Interface mutations in a minibinder designed against YtxJ

The target was the bacillithiol system redox-active protein YtxJ from a Flavobacteriaceae bacterium.

Target sequence: MRIHSKEDFLSVFDKIVSHFDNMSWFFKKKKKESEYLNDLHKEYIKLSYQRPQVLFKHSHKCGTSTWVLREFNEMLEGVDCSFDFVLINVFDKRPLSNELSRVLDIPHQSPQVLVLKNGKVTDHASHGHILQLNITHLLC

Starting binder sequence: GKEFYMRIIYENGEFLIEKNMSDEEIKKFISSLSEEKRKIFKEDFLLFRRNFLEALESESKEEVLAISKEEDIYYAIYKKNGKLYGEFRLIA

Predicted structure:
Amino acid sequence: MRIHSKEDFLSVFDKIVSHFDNMSWFFKKKKKESEYLNDLHKEYIKLSYQRPQVLFKHSHKCGTSTWVLREFNEMLEGVDCSFDFVLINVFDKRPLSNELSRVLDIPHQSPQVLVLKNGKVTDHASHGHILQLNITHLLC
Amino acid sequence: GKEFYMRIIYENGEFLIEKNMSDEEIKKFISSLSEEKRKIFKEDFLLFRRNFLEALESESKEEVLAISKEEDIYYAIYKKNGKLYGEFRLIA
């Protein structure tokens, strides 16, 4: 099915989500979704209690960041345990990057990997040191 | 087991959406899941939606933007050849 507007596209998601709950009128209150977008860092912290969260701060304008990211994604392909990976473009997602640095007390770097488990940073690395992580051990 | 999948391709203001189930089939599928699996499905599907919407606004190019791997759920969001892709799968 081809869709030419963002609103119609979002309606496809909204319809599927409505089948989880009998409270479809709450689903139409878009303000709460907007508040969640502003607090996105809290969602990763919450999810880290269910499975490890691998957050990669990336500068797409930096060749070193791009090269490290490619190598790191190859390392992740070998991981057979449950985890989430999220790329955080530090230019597009500045507030998220700042809140993560503030709440986790880890100074911002780019490229930088943060590994979250049970609400805590269990490991982090920046620049070329990212490729020194024993990522399978950290996620399994 | 029964599987749900959804694939999204975005290019130049146009969304191509593919699903293996009709809306009525999705409703029945969700109703057939355990309470635990319904909760996980909802949470991961909402995260998939959020990450895809953020990817629409991203300046990132030819890169993996998000992955979630669980025993019965997988999703990925990535850019390739100027297109944005989203894939979501759940195995009951």

All structures and changes in binding were predicted by a computational model rather than measured.

1. The first step introduced L16→I, D44→G and K69→R into the starting binder, the initial parent sequence. L16 had grazed the target, D44 had formed a salt bridge with target R51, and K69 had hydrogen-bonded to the backbone of target V79 and F83. The modeled complex suggested looser binding, and the parent was retained. R69 preserved those bonds and I16 met target R2, but G44 made no stable contact. Losing the salt bridge, together with placing flexible glycine in a helix, was a plausible cause.

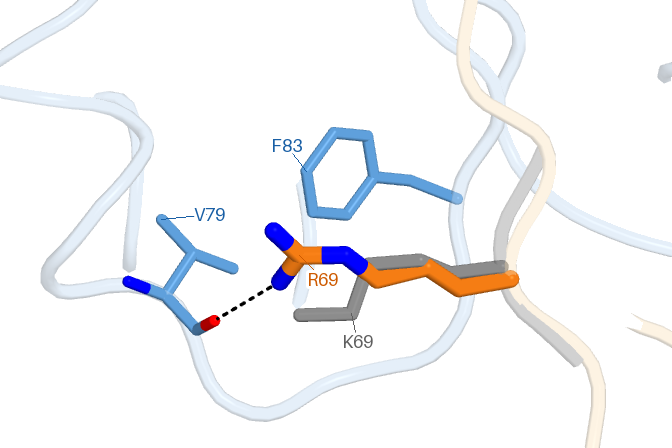
Binder K69→R, with the old side chain gray, the new one orange, and target V79 and F83 blue. Each close-up shows one of several predicted models, with close polar atoms joined by dashes; only those that persist from model to model count as bonds in the text.

2. The mutations V64→F, L65→V and S68→R lay in and just before the binder's third strand. V64 had rested on target F85, L65 had paired backbones with target L87, and S68 had hydrogen-bonded to target R51 and D84. In this model the variant appeared to bind worse, and it was discarded. F64 lay against target N73, while V65 and R68 lost their predecessors' hydrogen bonds, suggesting a loosened pairing of strands.

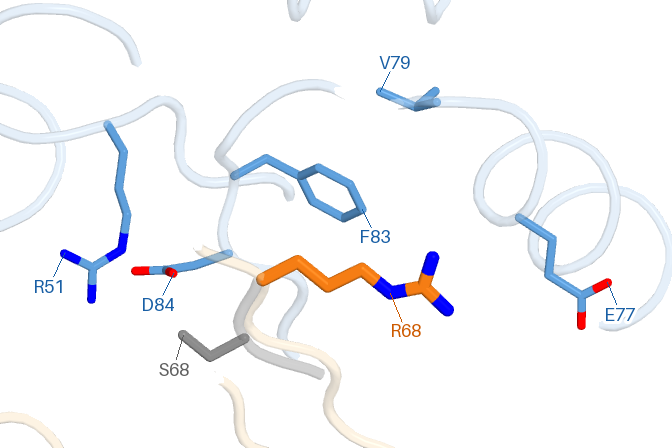
Binder S68→R with target R51, F83 and D84.

3. This step combined D23→E, E54→Y and E63→L. In the first helix, D23 had touched target K15 and H19; in the second, E54 had touched target K93; and loop residue E63 had contacted target H58, L69 and L87. The variant was predicted to bind far worse and was dropped. It could not be placed reliably on the target, so no contacts were available to explain the loss.

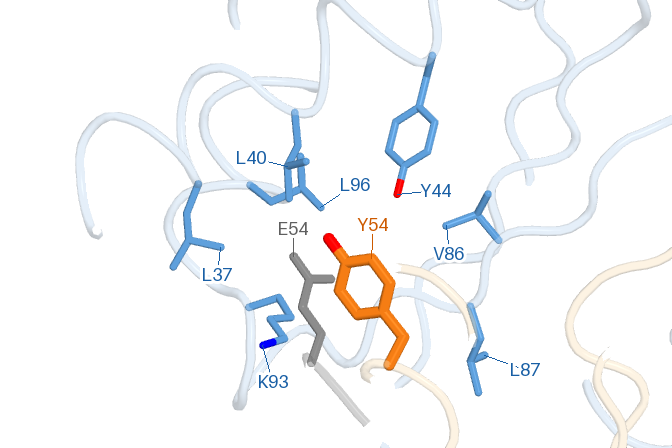
Binder E54→Y with target L37, L40, Y44 and K93.

4. The binder next received I30→L, S60→A and I67→F. Helix residue I30 had lain against target H19 and F20, loop residue S60 had hydrogen-bonded to target N89, and I67 had paired backbones with target F85. The prediction marked a likely setback, leaving the parent in place. L30 kept its contacts and F67 added target L76 and F83, but A60 lacked a hydroxyl for the bond to N89. Polar losses, including binder D23's bond to target H19, may have outweighed the added packing.

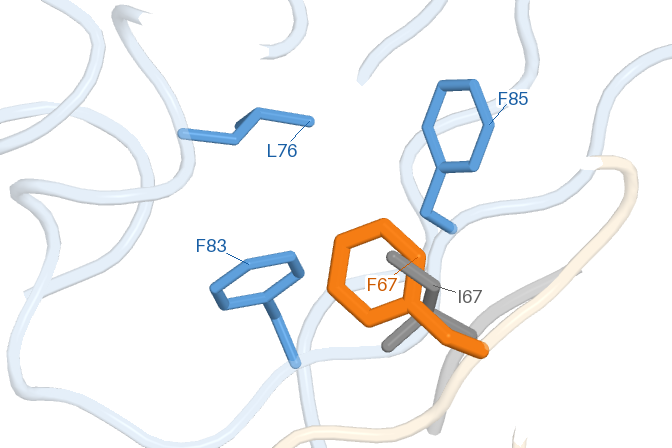
Binder I67→F with target L76, F83 and F85.

5. D44→E and E70→G altered two acidic binder residues, in the second helix and a loop, that had both formed salt bridges with target R51. The pair was computed to enhance affinity and entered the parent sequence. E44 maintained the bridge despite approaching target D84, whereas G70 only brushed target S82. The longer glutamate, which also favors helices more than aspartate does, may have been a sufficient partner for R51, although neither mutation was tested alone.

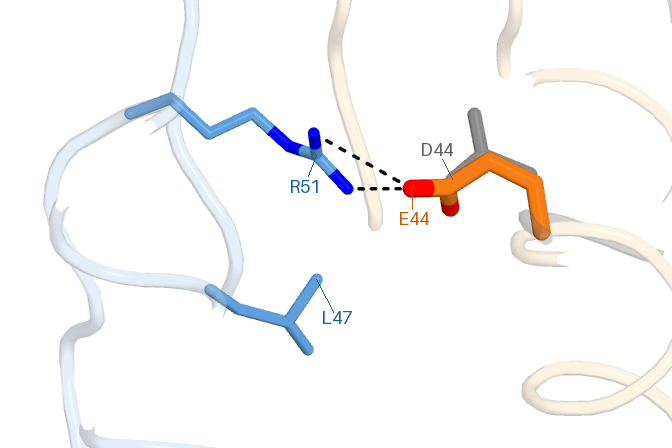
Binder D44→E with target L47 and R51.

6. The new parent received M6→L, I17→L and E71→K. In the first two strands, M6 had touched target F13 and I16, and I17 had contacted target M1, I3, F9 and V12; loop residue E71 had grazed target S82. The mutations left predicted binding essentially unchanged and were not adopted. L17 and K71 reproduced the earlier contacts, while L6 only skimmed F13. This hydrophobic patch seemed to tolerate conservative exchanges.

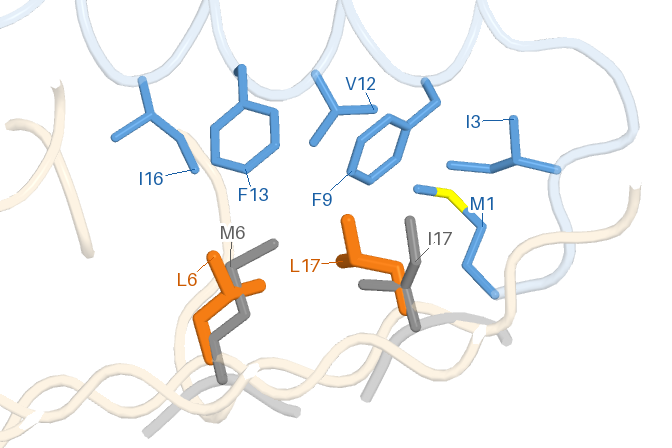
Binder I17→L and M6→L with target I3, F9, V12, F13 and I16.

7. L16→Y, I30→R and V64→A were made together. L16 had made marginal contact, I30 had rested on target H19 and F20, and V64 on target N73 and F85. The modeled complex indicated looser binding than the parent, which was kept. Y16 reached target R2 and R30 added a hydrogen bond to the H19 backbone, but the small A64 scarcely reached F85. Reduced packing there, or the shifted contacts of the binder's first helix, could have been responsible.

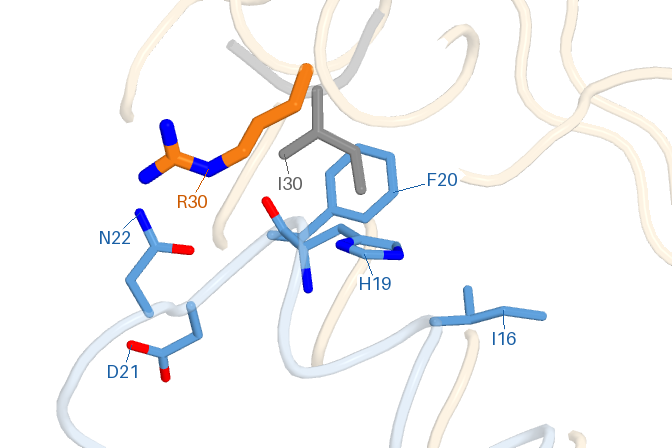
Binder I30→R with target I16, H19 and F20.

8. This step introduced S60→E, I67→L and E71→K. In the parent, S60 had only skirted target H60, L87, N89 and D92, I67 had paired with the backbone of target F85, and E71 had grazed target S82. In this model the binder appeared to bind better, and all three mutations were carried forward. E60 hydrogen-bonded to target H58 and N89 and lay against L87, while L67 added packing on target F83. Glutamate's reach and leucine's fit were likelier contributors than K71, which gained no contact.

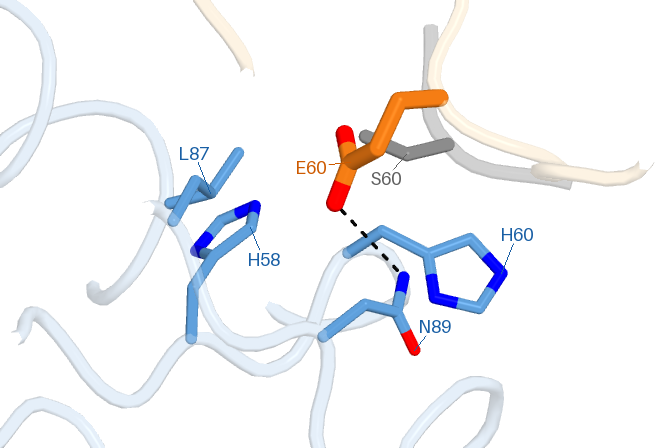
Binder S60→E with target H58, H60, L87 and N89.

9. E57→D and G70→W followed. Helix residue E57 had formed a salt bridge with target K6, and G70 had hardly engaged the target. The variant was expected to bind about equally, so the parent stood. The shorter D57 lost its bridge, while W70 spread across target Q50, R51 and S82. The gain and loss may have canceled, or both may have mattered little.

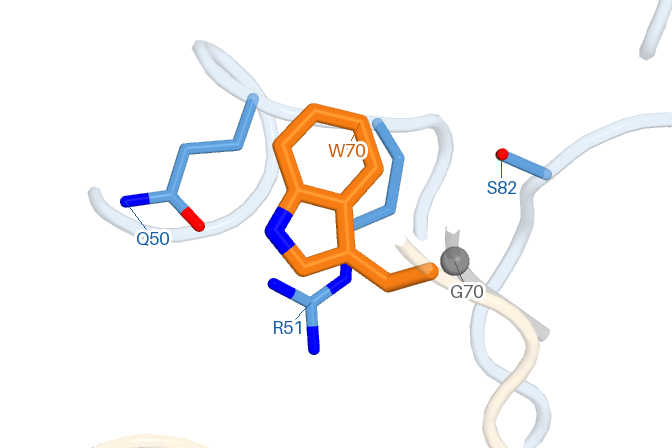
Binder G70→W with target Q50, R51 and S82.

10. The mutations were F45→L, E63→F and L65→Y. From the second helix, F45 had contacted target F13, I16 and V17; E63 had touched target L69 and L87 and formed a salt bridge with target R70; and L65 had paired backbones with L87. The set was a predicted setback and was rejected. Y65 preserved the pairing, but L45 exchanged I16 and V17 for target F20, and F63 packed against R70 without a complementary charge. Losing the aromatic ring at 45 or the acid at 63 could have accounted for the decline.

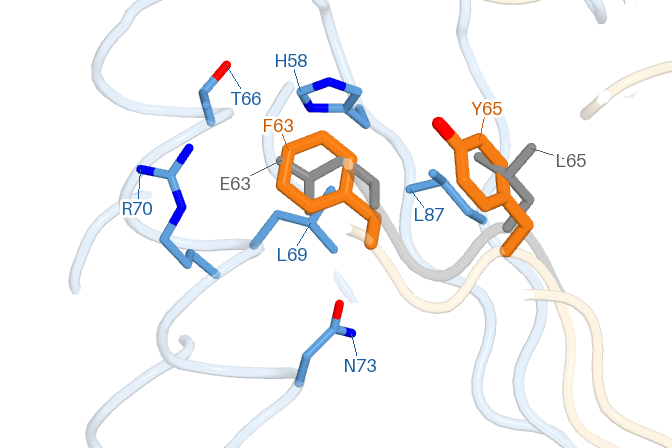
Binder E63→F and L65→Y with target T66, L69, R70 and L87.

11. R50→K was combined with the reversion E60→S. Helix residue R50 had lain along target L37 and L40 and hydrogen-bonded to the L37 backbone, while E60 had bonded to target H58 and N89. The change was computed to reduce affinity and was not kept. K50 retained the packing, but neither replacement made those hydrogen bonds. This agreed with a role for glutamate in step 8, although arginine's guanidinium group may also have mattered.

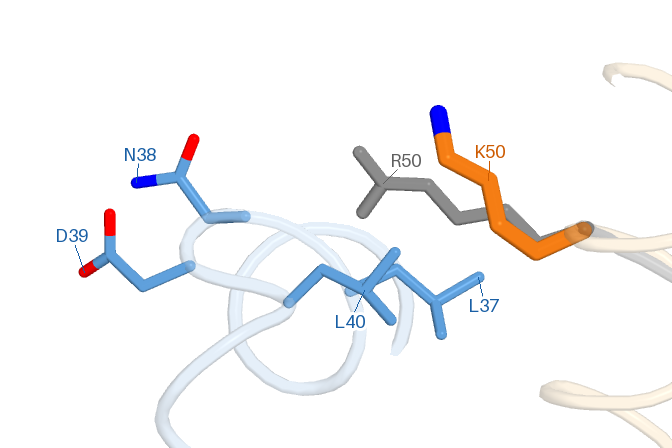
Binder R50→K with target L37, N38, D39 and L40.

12. This step comprised F45→H, E59→K and L65→S. F45 had covered target F13, I16 and V17, loop residue E59 had hydrogen-bonded to target H60 and, through its backbone, target D92, and L65 had paired with target L87. The mutations greatly weakened predicted binding and were discarded. S65 kept the pairing, but H45 lost V17, K59 had no persistent contact, and binder S58 lost its bond to D92. A polar ring on a hydrophobic patch and a released loop were plausible causes, even though lysine removed a like charge near D92.

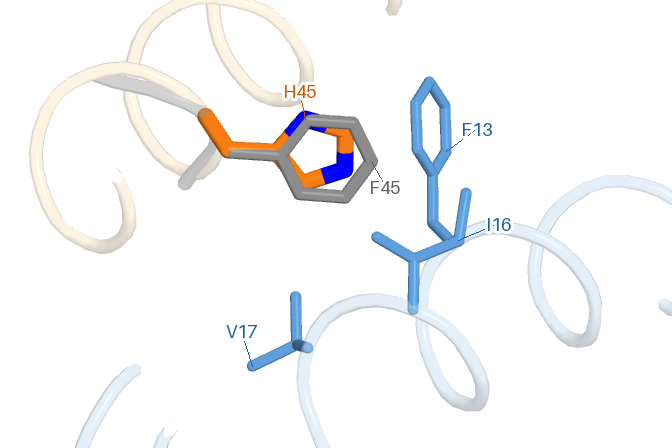
Binder F45→H with target F13, I16 and V17.

13. R50→Q and E54→K both lay in the second helix, where R50 had engaged target L37 and L40, and E54 had formed a salt bridge with target K93. The modeled complex suggested much looser binding, and the parent remained. Q50 touched only target Y36, and K54 set a positive charge beside K93. Binder E57, S58 and E59 also lost polar contacts, so the disturbance appeared to spread into the adjoining loop.

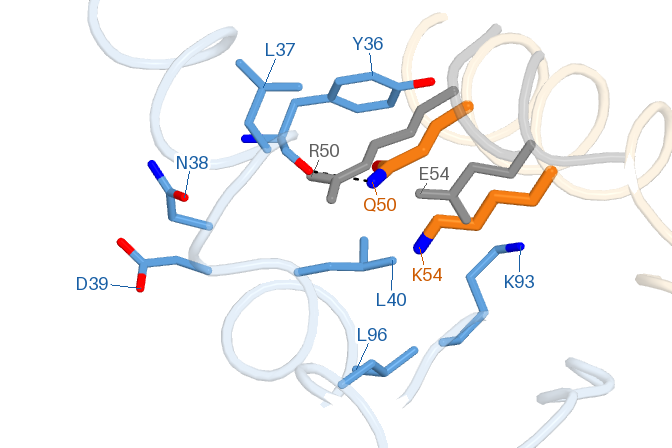
Binder R50→Q and E54→K with target Y36, L37, L40 and K93.

14. E43→D and L46→V shortened two side chains on the same helix. E43 had formed a salt bridge with target K46, and L46 had touched target V17. In this model the binder appeared to bind less well, and the pair was set aside. V46 still met V17, but D43 lost the bridge, probably for lack of reach, as D57 had in step 9.

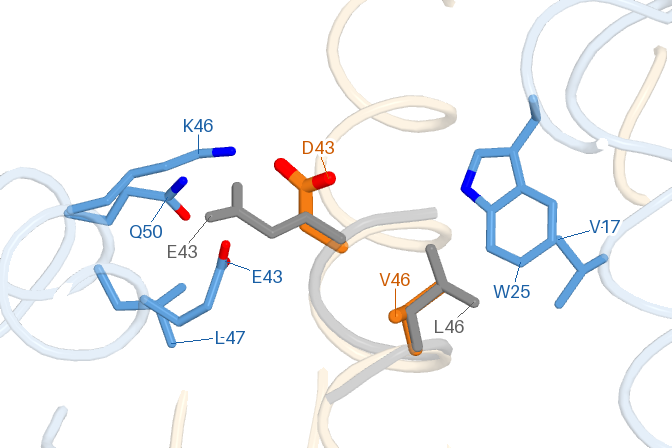
Binder L46→V and E43→D with target V17, K46 and Q50.

15. The binder then received L47→I, E63→H and L67→T. Its helix residue L47 had rested on target Y44, E63 had engaged target L69, R70 and L87, and L67 had contacted target F83 and F85. The variant was predicted to bind worse and was dropped. I47 shifted to target E43 and L47, H63 kept only L69, and T67 held the backbone pairing without packing on F83. Loss of the R70 bridge, as in step 10, and reduced hydrophobic contact at 67 may both have contributed.

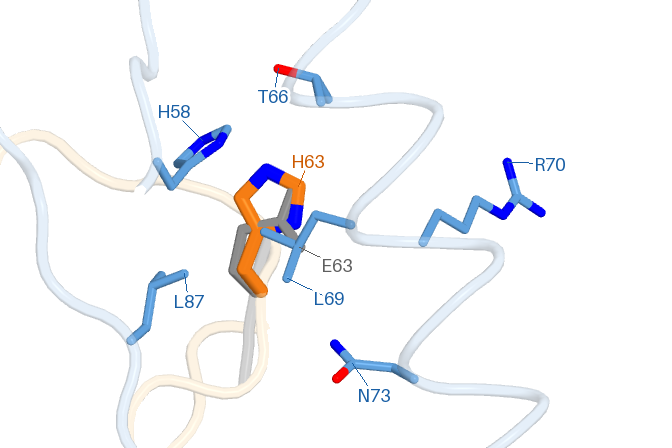
Binder E63→H with target L69, R70 and L87.

16. L47→M and E62→M replaced a binder leucine that had touched target Y44 and a loop glutamate that had grazed target R70. The computed result was a likely setback, and the parent was retained. M47 contacted target L40, E43, Y44 and L47, and M62 reached target T66, L69 and L87. However, binder M6 and R50 lost packing on target F13 and L37, and binder E59 lost its bond to target H60. The new packing may have come at the expense of established interactions.

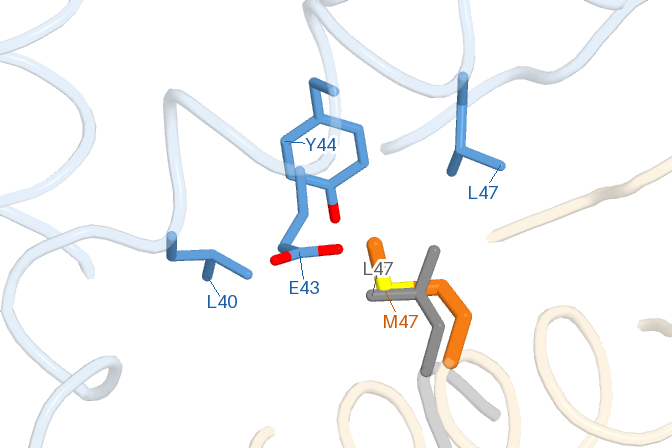
Binder L47→M with target L40, E43, Y44 and L47.

The best design was the product of step 8, carrying D44→E, S60→E, I67→L, E70→G and E71→K. It was predicted to bind far better than the starting binder, with a confidently modeled interface.

Final binder sequence: GKEFYMRIIYENGEFLIEKNMSDEEIKKFISSLSEEKRKIFKEEFLLFRRNFLEALESEEKEEVLALSKGKDIYYAIYKKNGKLYGEFRLIA

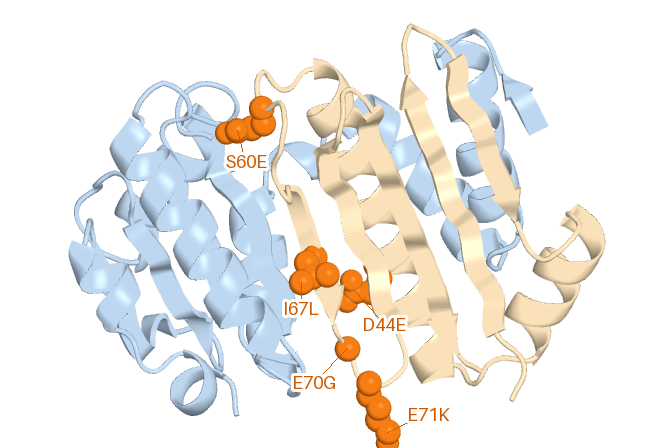
The final complex, with the target pale blue, the binder pale orange, and side chains differing from the start as orange spheres.

Overall, the predictions favored a binder that paired strands with the target at two sites and covered its hydrophobic helix from F9 to F20. Binder F15 and I17 paired with target I3 and M1, while binder L65, L67 and K69 paired with target L87, F85 and F83. Nonpolar binder residues, including M6, I8, I30, F45, F48 and F52, covered the helix. Because mutations always came in groups, individual preferences remained inferences, but the favored binder had phenylalanine at 45, valine at 64, leucine at 67 and a small hydrogen-bonding serine at 68.

Around this core, the predictions favored glutamates at binder positions 43, 44, 54 and 63, facing target K46, R51, K93 and R70, respectively. They also favored glutamates at 59 and 60 for hydrogen bonds to target H60, H58 and N89, and arginine at 50 for the backbone of target L37. They generally disfavored sets of mutations that shortened, neutralized or reversed these charged side chains, disturbed the strand pairing, or added hydrophobic bulk at the cost of existing polar contacts.